Biochemist: The target is an ECF-subfamily sigma-24 subunit of RNA polymerase from Catenulispora: MKEAQEESFREFVEGSWSRLLRTAYLLTADHGAAEDLVQVALMRTYRHWDRIEAYESPEGYVRRAMVNANISAWRRRKHVVHVMAEPPERPAESGDHQDAYAVRDELWRAVCAMSPRMRTVFVLRYFEDLTEAETAAVMGCAVGTVKSQIARGLTKLRGELRAEGSLR

The starting binder is a nanobody, numbered sequentially like the target: QVQLVESGGGLVQAGGSLRLSCAASGFTSIIAAEAWYRQAPGKEREWVAAIFNIVNITKYADSVKGRFTISRDNAKNTVYLQMNSLKPEDTAVYYCYVLRVGYYWGQGTQVTVSA

Structural biologist: All structures and binding effects here come from computation, not measurement.

Biochemist: Are the binder replacements Ser29Tyr, Ile30Tyr, Phe52Leu and Ile57Glu likely to strengthen binding?

Structural biologist: No, they probably weaken it greatly. Originally, Phe52 lies against the target's Val103, Leu107 and Leu161, and Ile57 against its Arg158 to Arg162 stretch. This candidate has no reliable placement, so its contacts cannot be read. The starting design remains the template, our best so far.

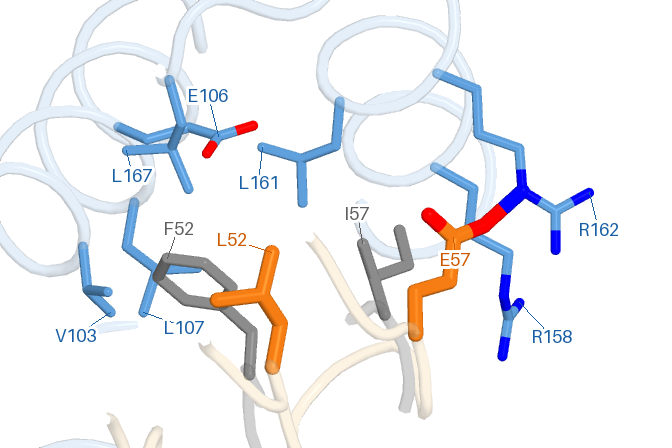
Phe52Leu and Ile57Glu near the target's Leu107, Arg158 and Leu161, with old side chains gray, new ones orange and target residues blue. In every panel, a dashed line is a polar contact in that particular model; a bond that most other predictions lack is treated as absent in the text.

Biochemist: Are Arg100Lys and Tyr103Asp bad news for binding?

Structural biologist: No, good news: predicted binding rises. Tyr103 simply rests on the target's Tyr101; aspartate keeps that contact and adds salt bridges to its Arg22 and Arg104. Position 100 moves its hydrogen bond from the target's Phe127 backbone to Tyr126. Charge pairing plausibly helps, though the replacements come together. Both enter the template.

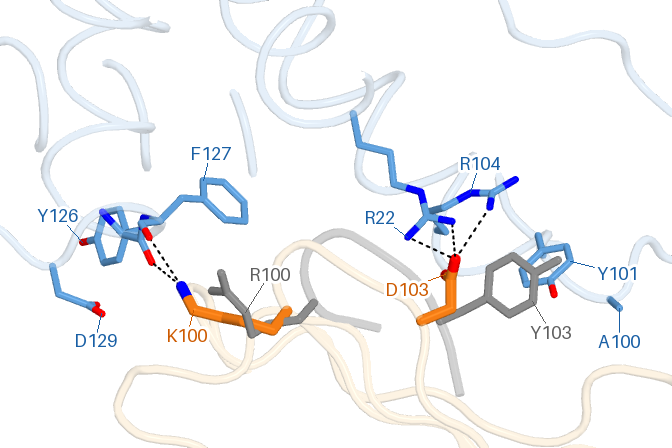
Tyr103Asp and Arg100Lys with the target's Arg22, Arg104 and Tyr126.

Biochemist: How do Ser29Asn, Ala33Met, Ile54Val and Tyr97Asn change affinity?

Structural biologist: They probably lower it. The binder shifts, with Asn29 adding hydrogen bonds around the target's Asp129 and Met33 reaching its Leu107. But Val54 loses the target's Phe122 and Leu157, and Asn97 loses its Val103. That lost packing may outweigh the gains.

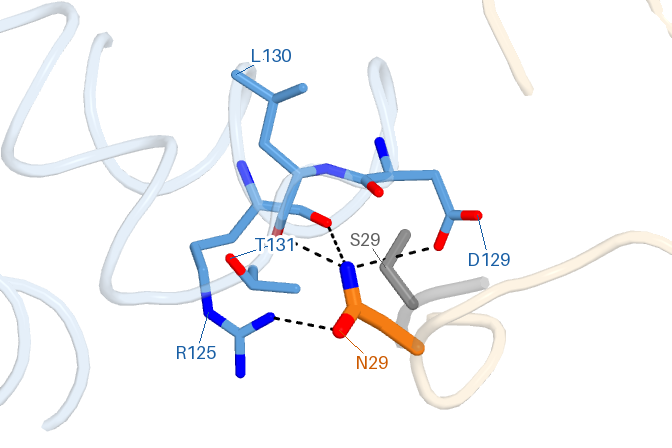
Ser29Asn near the target's Arg125 and Asp129, with the old binder laid onto the new pose.

Biochemist: True or false: Ala33Gly with Ile54Val would boost affinity.

Structural biologist: False; predicted affinity goes down. Glycine gives up a marginal touch on the target's Val103. Valine keeps the target's Tyr126 and gains Leu154, but again loses Phe122 and Leu157, suggesting it is too short for this hydrophobic patch.

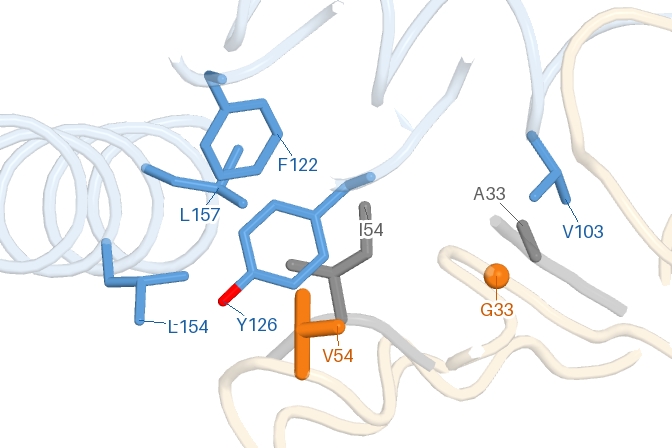
Ile54Val and Ala33Gly with the target's Val103, Phe122, Tyr126 and Leu157.

Biochemist: Would you classify Lys100Arg with Gly102Pro as enhancing, neutral or detrimental?

Structural biologist: Strongly detrimental, as modelled. Arginine adds a salt bridge to the target's Asp129, and proline rests on its Arg19, while the binder's Ala32 and Asp103 lose packing. The new contacts don't explain such a drop; proline may constrain the CDR3 loop unfavorably.

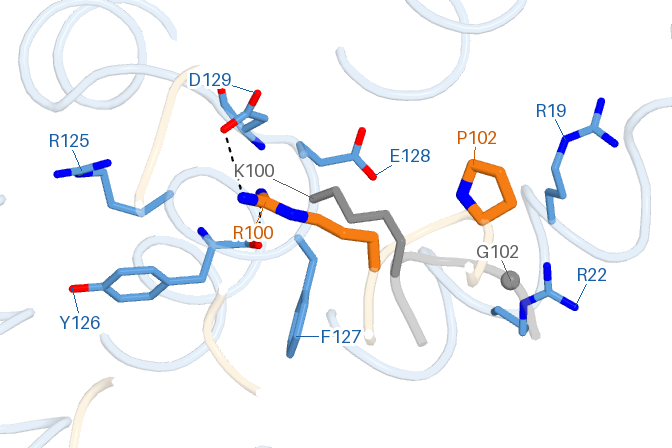
Lys100Arg and Gly102Pro near the target's Arg19, Tyr126 and Asp129.

Biochemist: Are Lys59Leu and Val101Thr likely to strengthen binding?

Structural biologist: No, they probably weaken it. Lys59 forms a salt bridge with the target's Glu106 and hydrogen bonds to its Ser166 and Leu161 backbone. Leucine can do neither and only touches the target's Leu167, a plausible cost. Position 101 trades the target's Arg19 for Phe127.

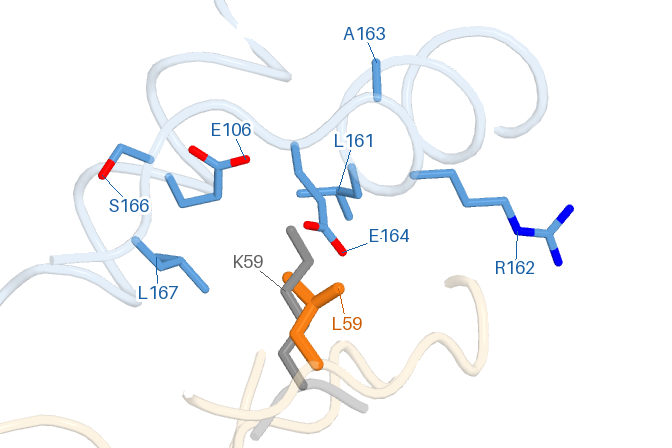
Lys59Leu near the target's Glu106, Leu161, Ser166 and Leu167.

Biochemist: Do Phe52Ser, Ile54Leu, Lys59His and Tyr97Gln spell trouble?

Structural biologist: Yes, predicted binding suffers badly. Serine hardly reaches the hydrophobic surface Phe52 covered, and histidine loses the lysine's polar links. The binder shifts, Leu54 leaves the target's Phe122 and Tyr126, and Gln97 trades packing on its Val103 for a hydrogen bond to Tyr101. Several anchors go at once, so blame cannot be assigned.

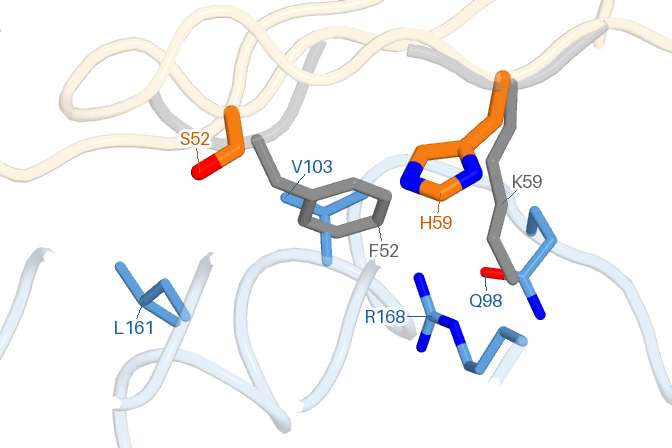
Lys59His and Phe52Ser near the target's Gln98, Val103 and Leu161, with the old binder laid onto the new pose.

Biochemist: What do Lys59Val and Asp103Tyr do to affinity?

Structural biologist: They probably lower it sharply, and no dependable pose emerges. Neither new side chain is charged, so the template's salt bridges to the target's Glu106, Arg22 and Arg104 cannot form, which may explain the fall.

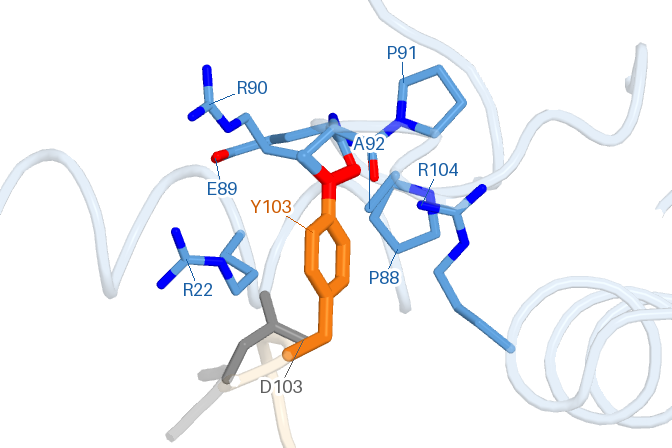
Asp103Tyr near the target's Arg22 and Arg104.

Biochemist: True or false: Ile54Met, Ile57Leu, Tyr97Arg and Val101Ile would boost affinity.

Structural biologist: False; computed affinity drops steeply. Met54, Leu57 and Ile101 all find hydrophobic partners. However, Arg97 abandons the target's Val103 and sits near its Arg104, while the binder's Tyr37 loses its hydrogen bonds to the target backbone. Repulsion between the arginines is a reasonable suspect.

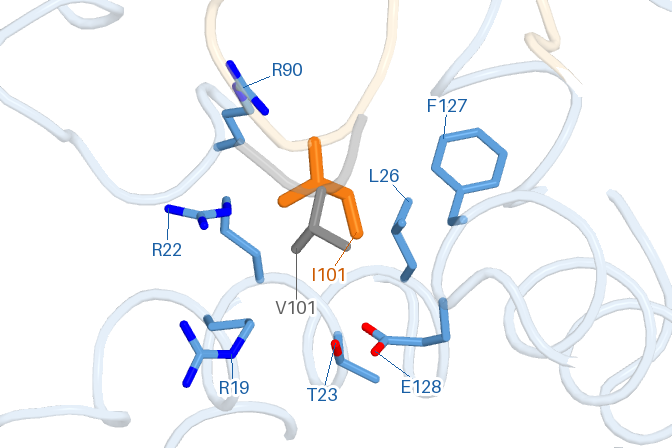
Val101Ile near the target's Arg22, Leu26 and Phe127.

Biochemist: Are Ser29Arg, Val55Glu, Ile57Thr and Leu99Ile enhancing, neutral or detrimental?

Structural biologist: Very detrimental, by prediction. Glu55 gains a salt bridge to the target's Arg158, and Ile99 adds contact with its Val103. But Arg29 brings positive charge near the target's Arg125, and Thr57 loses packing on its Arg158 and Arg162. Either could be costly.

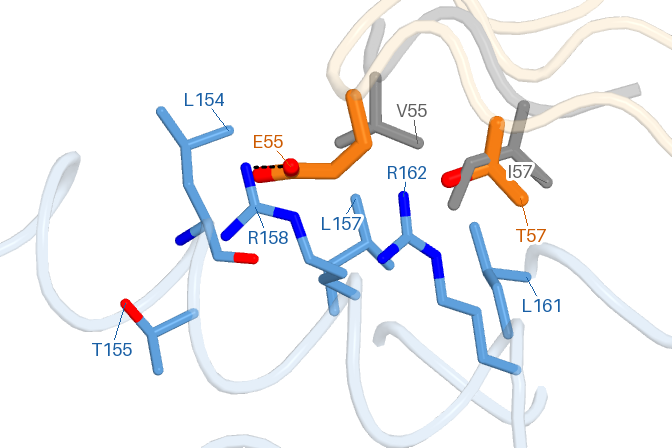
Val55Glu and Ile57Thr with the target's Arg158, Leu161 and Arg162.

Biochemist: Are Phe52Leu and Asp103Thr likely to strengthen binding?

Structural biologist: No, they probably weaken it greatly. Leucine retains the target's Leu107 and Leu167 but loses Val103, Glu106 and Leu161, apparently covering less than the ring does. Threonine loses the aspartate's salt bridges and finds no lasting partner.

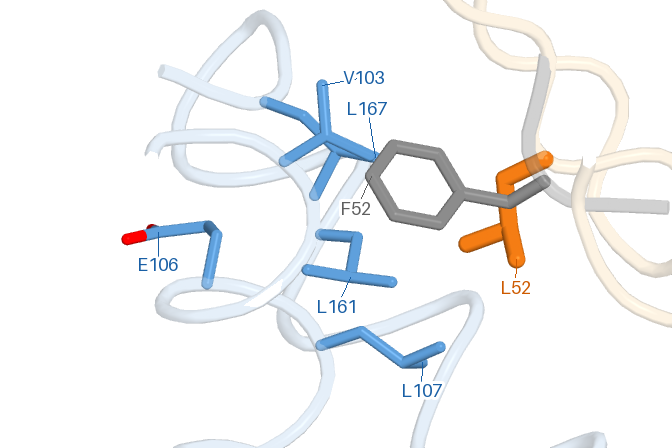
Phe52Leu with the target's Val103, Glu106, Leu107, Leu161 and Leu167.

Biochemist: Are Tyr97Phe, Leu99Met, Gly102Gln and Asp103Asn bad news?

Structural biologist: Yes, predicted binding suffers. Asparagine resembles aspartate in shape but lacks its charge, and the salt bridges vanish. Phe97 and Gln102 only graze the target. Met99 adds contact with the target's Phe127, apparently too little to compensate.

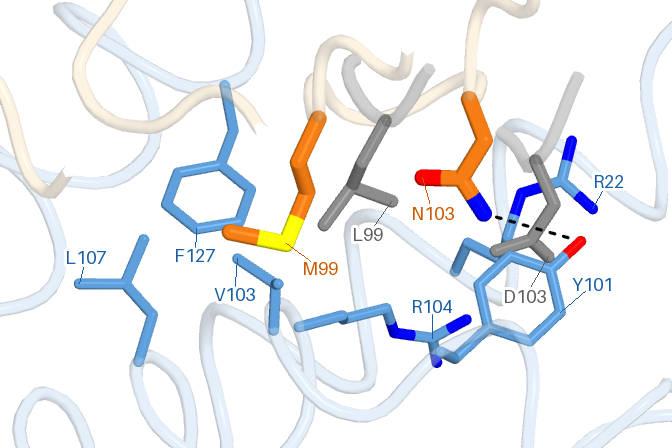
Leu99Met and Asp103Asn near the target's Arg22, Arg104 and Phe127.

Biochemist: How do Ile57Leu and Lys100Glu change affinity?

Structural biologist: They probably leave it about level, so the template stays. Leucine swaps the target's Arg158 for Leu161 and keeps Arg162. Glutamate loses the hydrogen bond to the target's Tyr126 backbone, suggesting that bond is dispensable.

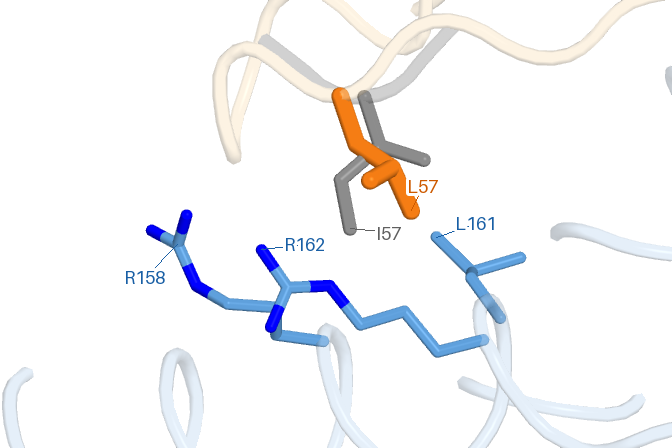
Ile57Leu with the target's Arg158, Leu161 and Arg162.

Biochemist: True or false: Phe52Tyr, Ile54Leu, Asn56Gly and Lys100Arg would boost affinity.

Structural biologist: False; predicted affinity stays roughly level. Tyrosine preserves most of the ring's packing and hydrogen-bonds to the target's Glu106. Leu54 keeps isoleucine's partners, position 56 stays out of contact, and Arg100 pairs with the target's Asp129. Ring and bulk survive, which may explain the tolerance.

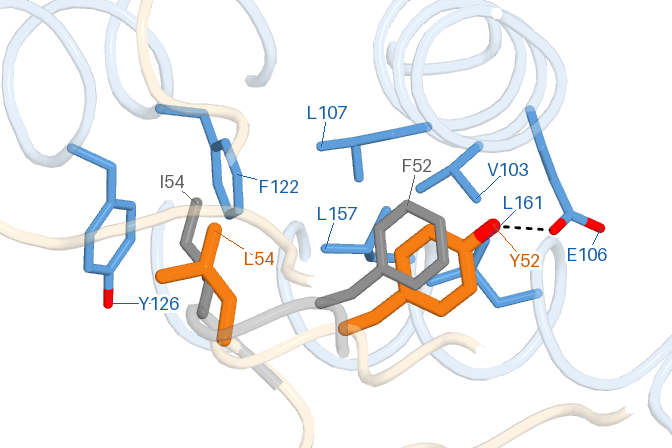
Phe52Tyr and Ile54Leu with the target's Glu106, Leu107, Phe122 and Tyr126.

Biochemist: How would you classify Gly102Glu with Asp103Gln?

Structural biologist: About neutral, as computed. Gln103 loses the salt bridges, but Glu102 makes one with the target's Arg19, despite lying near its Glu59. A neighboring acid may thus compensate on this arginine-rich surface.

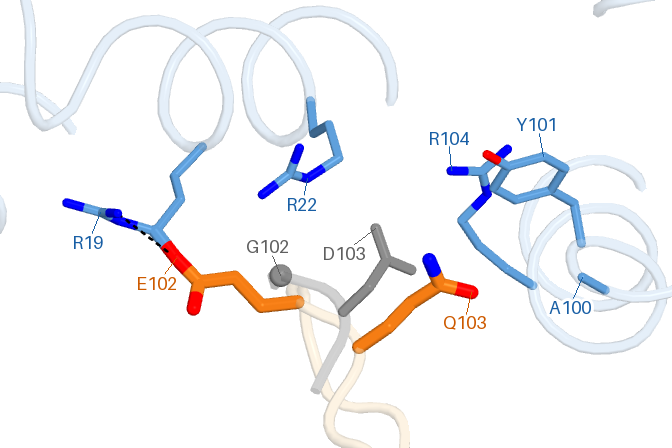
Asp103Gln and Gly102Glu with the target's Arg19, Arg22 and Arg104.

Biochemist: Are Ile57Gln and Tyr104Asp likely to strengthen binding?

Structural biologist: No, they probably weaken it. Glutamine exchanges packing on the target's Arg158 and Arg162 for a hydrogen bond to the Arg158 backbone; those arginines' hydrocarbon stems may prefer a nonpolar neighbor. Tyr104 only brushed the target's Arg19, and aspartate there finds no partner.

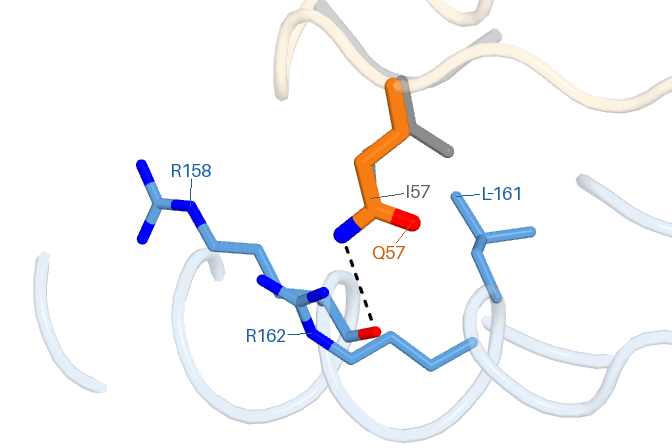
Ile57Gln with the target's Arg158, Leu161 and Arg162.

Biochemist: Is Ile54Leu with Lys100Arg bad news?

Structural biologist: No, the predicted news is neutral. Leucine loses the target's Leu157 but holds Phe122 and Tyr126, and arginine pairs with its Asp129. Arginine's being tolerated again points toward proline as the problem in the Gly102Pro candidate.

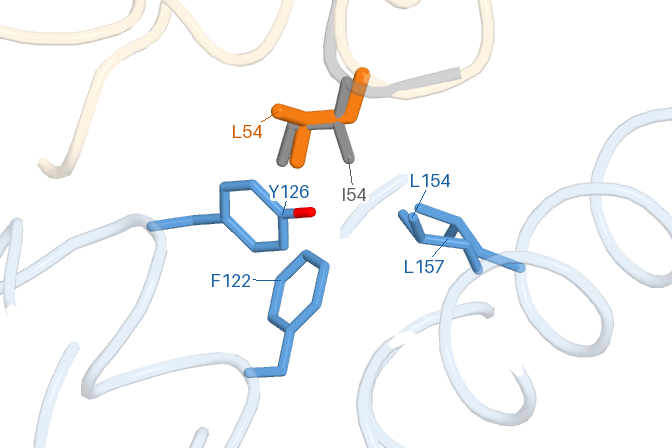
Ile54Leu with the target's Phe122, Tyr126, Leu154 and Leu157.

Biochemist: How do Ala32Leu, Ile54Leu, Leu99Gly and Gly102Asp change affinity?

Structural biologist: They probably raise it. Ala32 touches only the target's Phe127, whereas leucine also reaches Leu107 and Tyr126, perhaps replacing packing that Gly99 gives up. Leu54 adds the target's Leu154. Asp102 forms salt bridges with the target's Arg19 and Arg22, taking over the latter from Asp103. No replacement can be credited alone, and all enter the template.

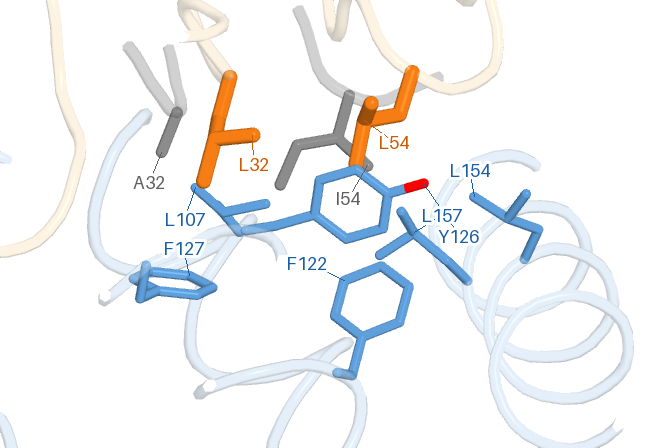
Ile54Leu and Ala32Leu with the target's Leu107, Tyr126, Phe127 and Leu154.

Biochemist: Which design comes out best overall?

Structural biologist: That one, with a confidently modelled interface and predicted binding far better than the start. It carries Ala32Leu, Ile54Leu, Leu99Gly, Arg100Lys, Gly102Asp and Tyr103Asp: QVQLVESGGGLVQAGGSLRLSCAASGFTSIILAEAWYRQAPGKEREWVAAIFNLVNITKYADSVKGRFTISRDNAKNTVYLQMNSLKPEDTAVYYCYVGKVDDYWGQGTQVTVSA

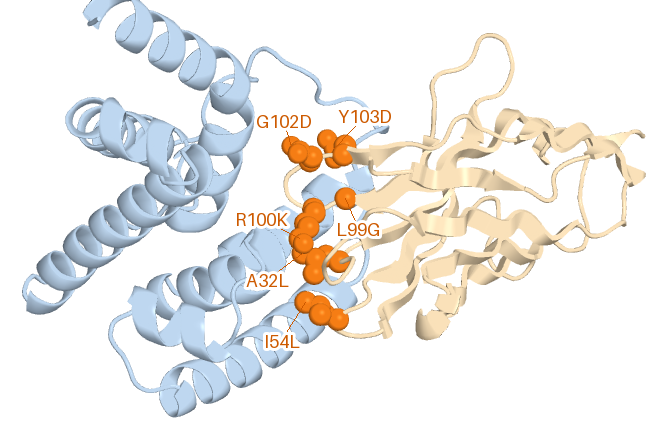
The final complex, with the target pale blue, the binder pale orange and side chains that differ from the start as orange spheres.

Biochemist: What does this target want from a binder?

Structural biologist: The predictions favor a hydrophobic core flanked by matched charges. That means an aromatic ring at binder position 52, over the target's Val103, Leu107 and Leu161. It means leucine or isoleucine at 54, against the target's Phe122 and Tyr126, and at 57, beside its Arg162. Leucine at 32, paired with glycine at 99, also fits. The binder's Tyr37 and Tyr97 sit on the target's Val103, and its Lys59 supplies hydrogen bonds near Leu161.

Acids at binder positions 102 and 103 suit the target's Arg19, Arg22 and Arg104, while position 100 is permissive. The predictions disfavor shrinking 52 or 54, polar residues at 57, replacing Lys59 or Tyr97, proline at 102, leaving both 102 and 103 uncharged, and arginine at 29 or 97, beside the target's own arginines. Since replacements always come in groups, each preference is an inference.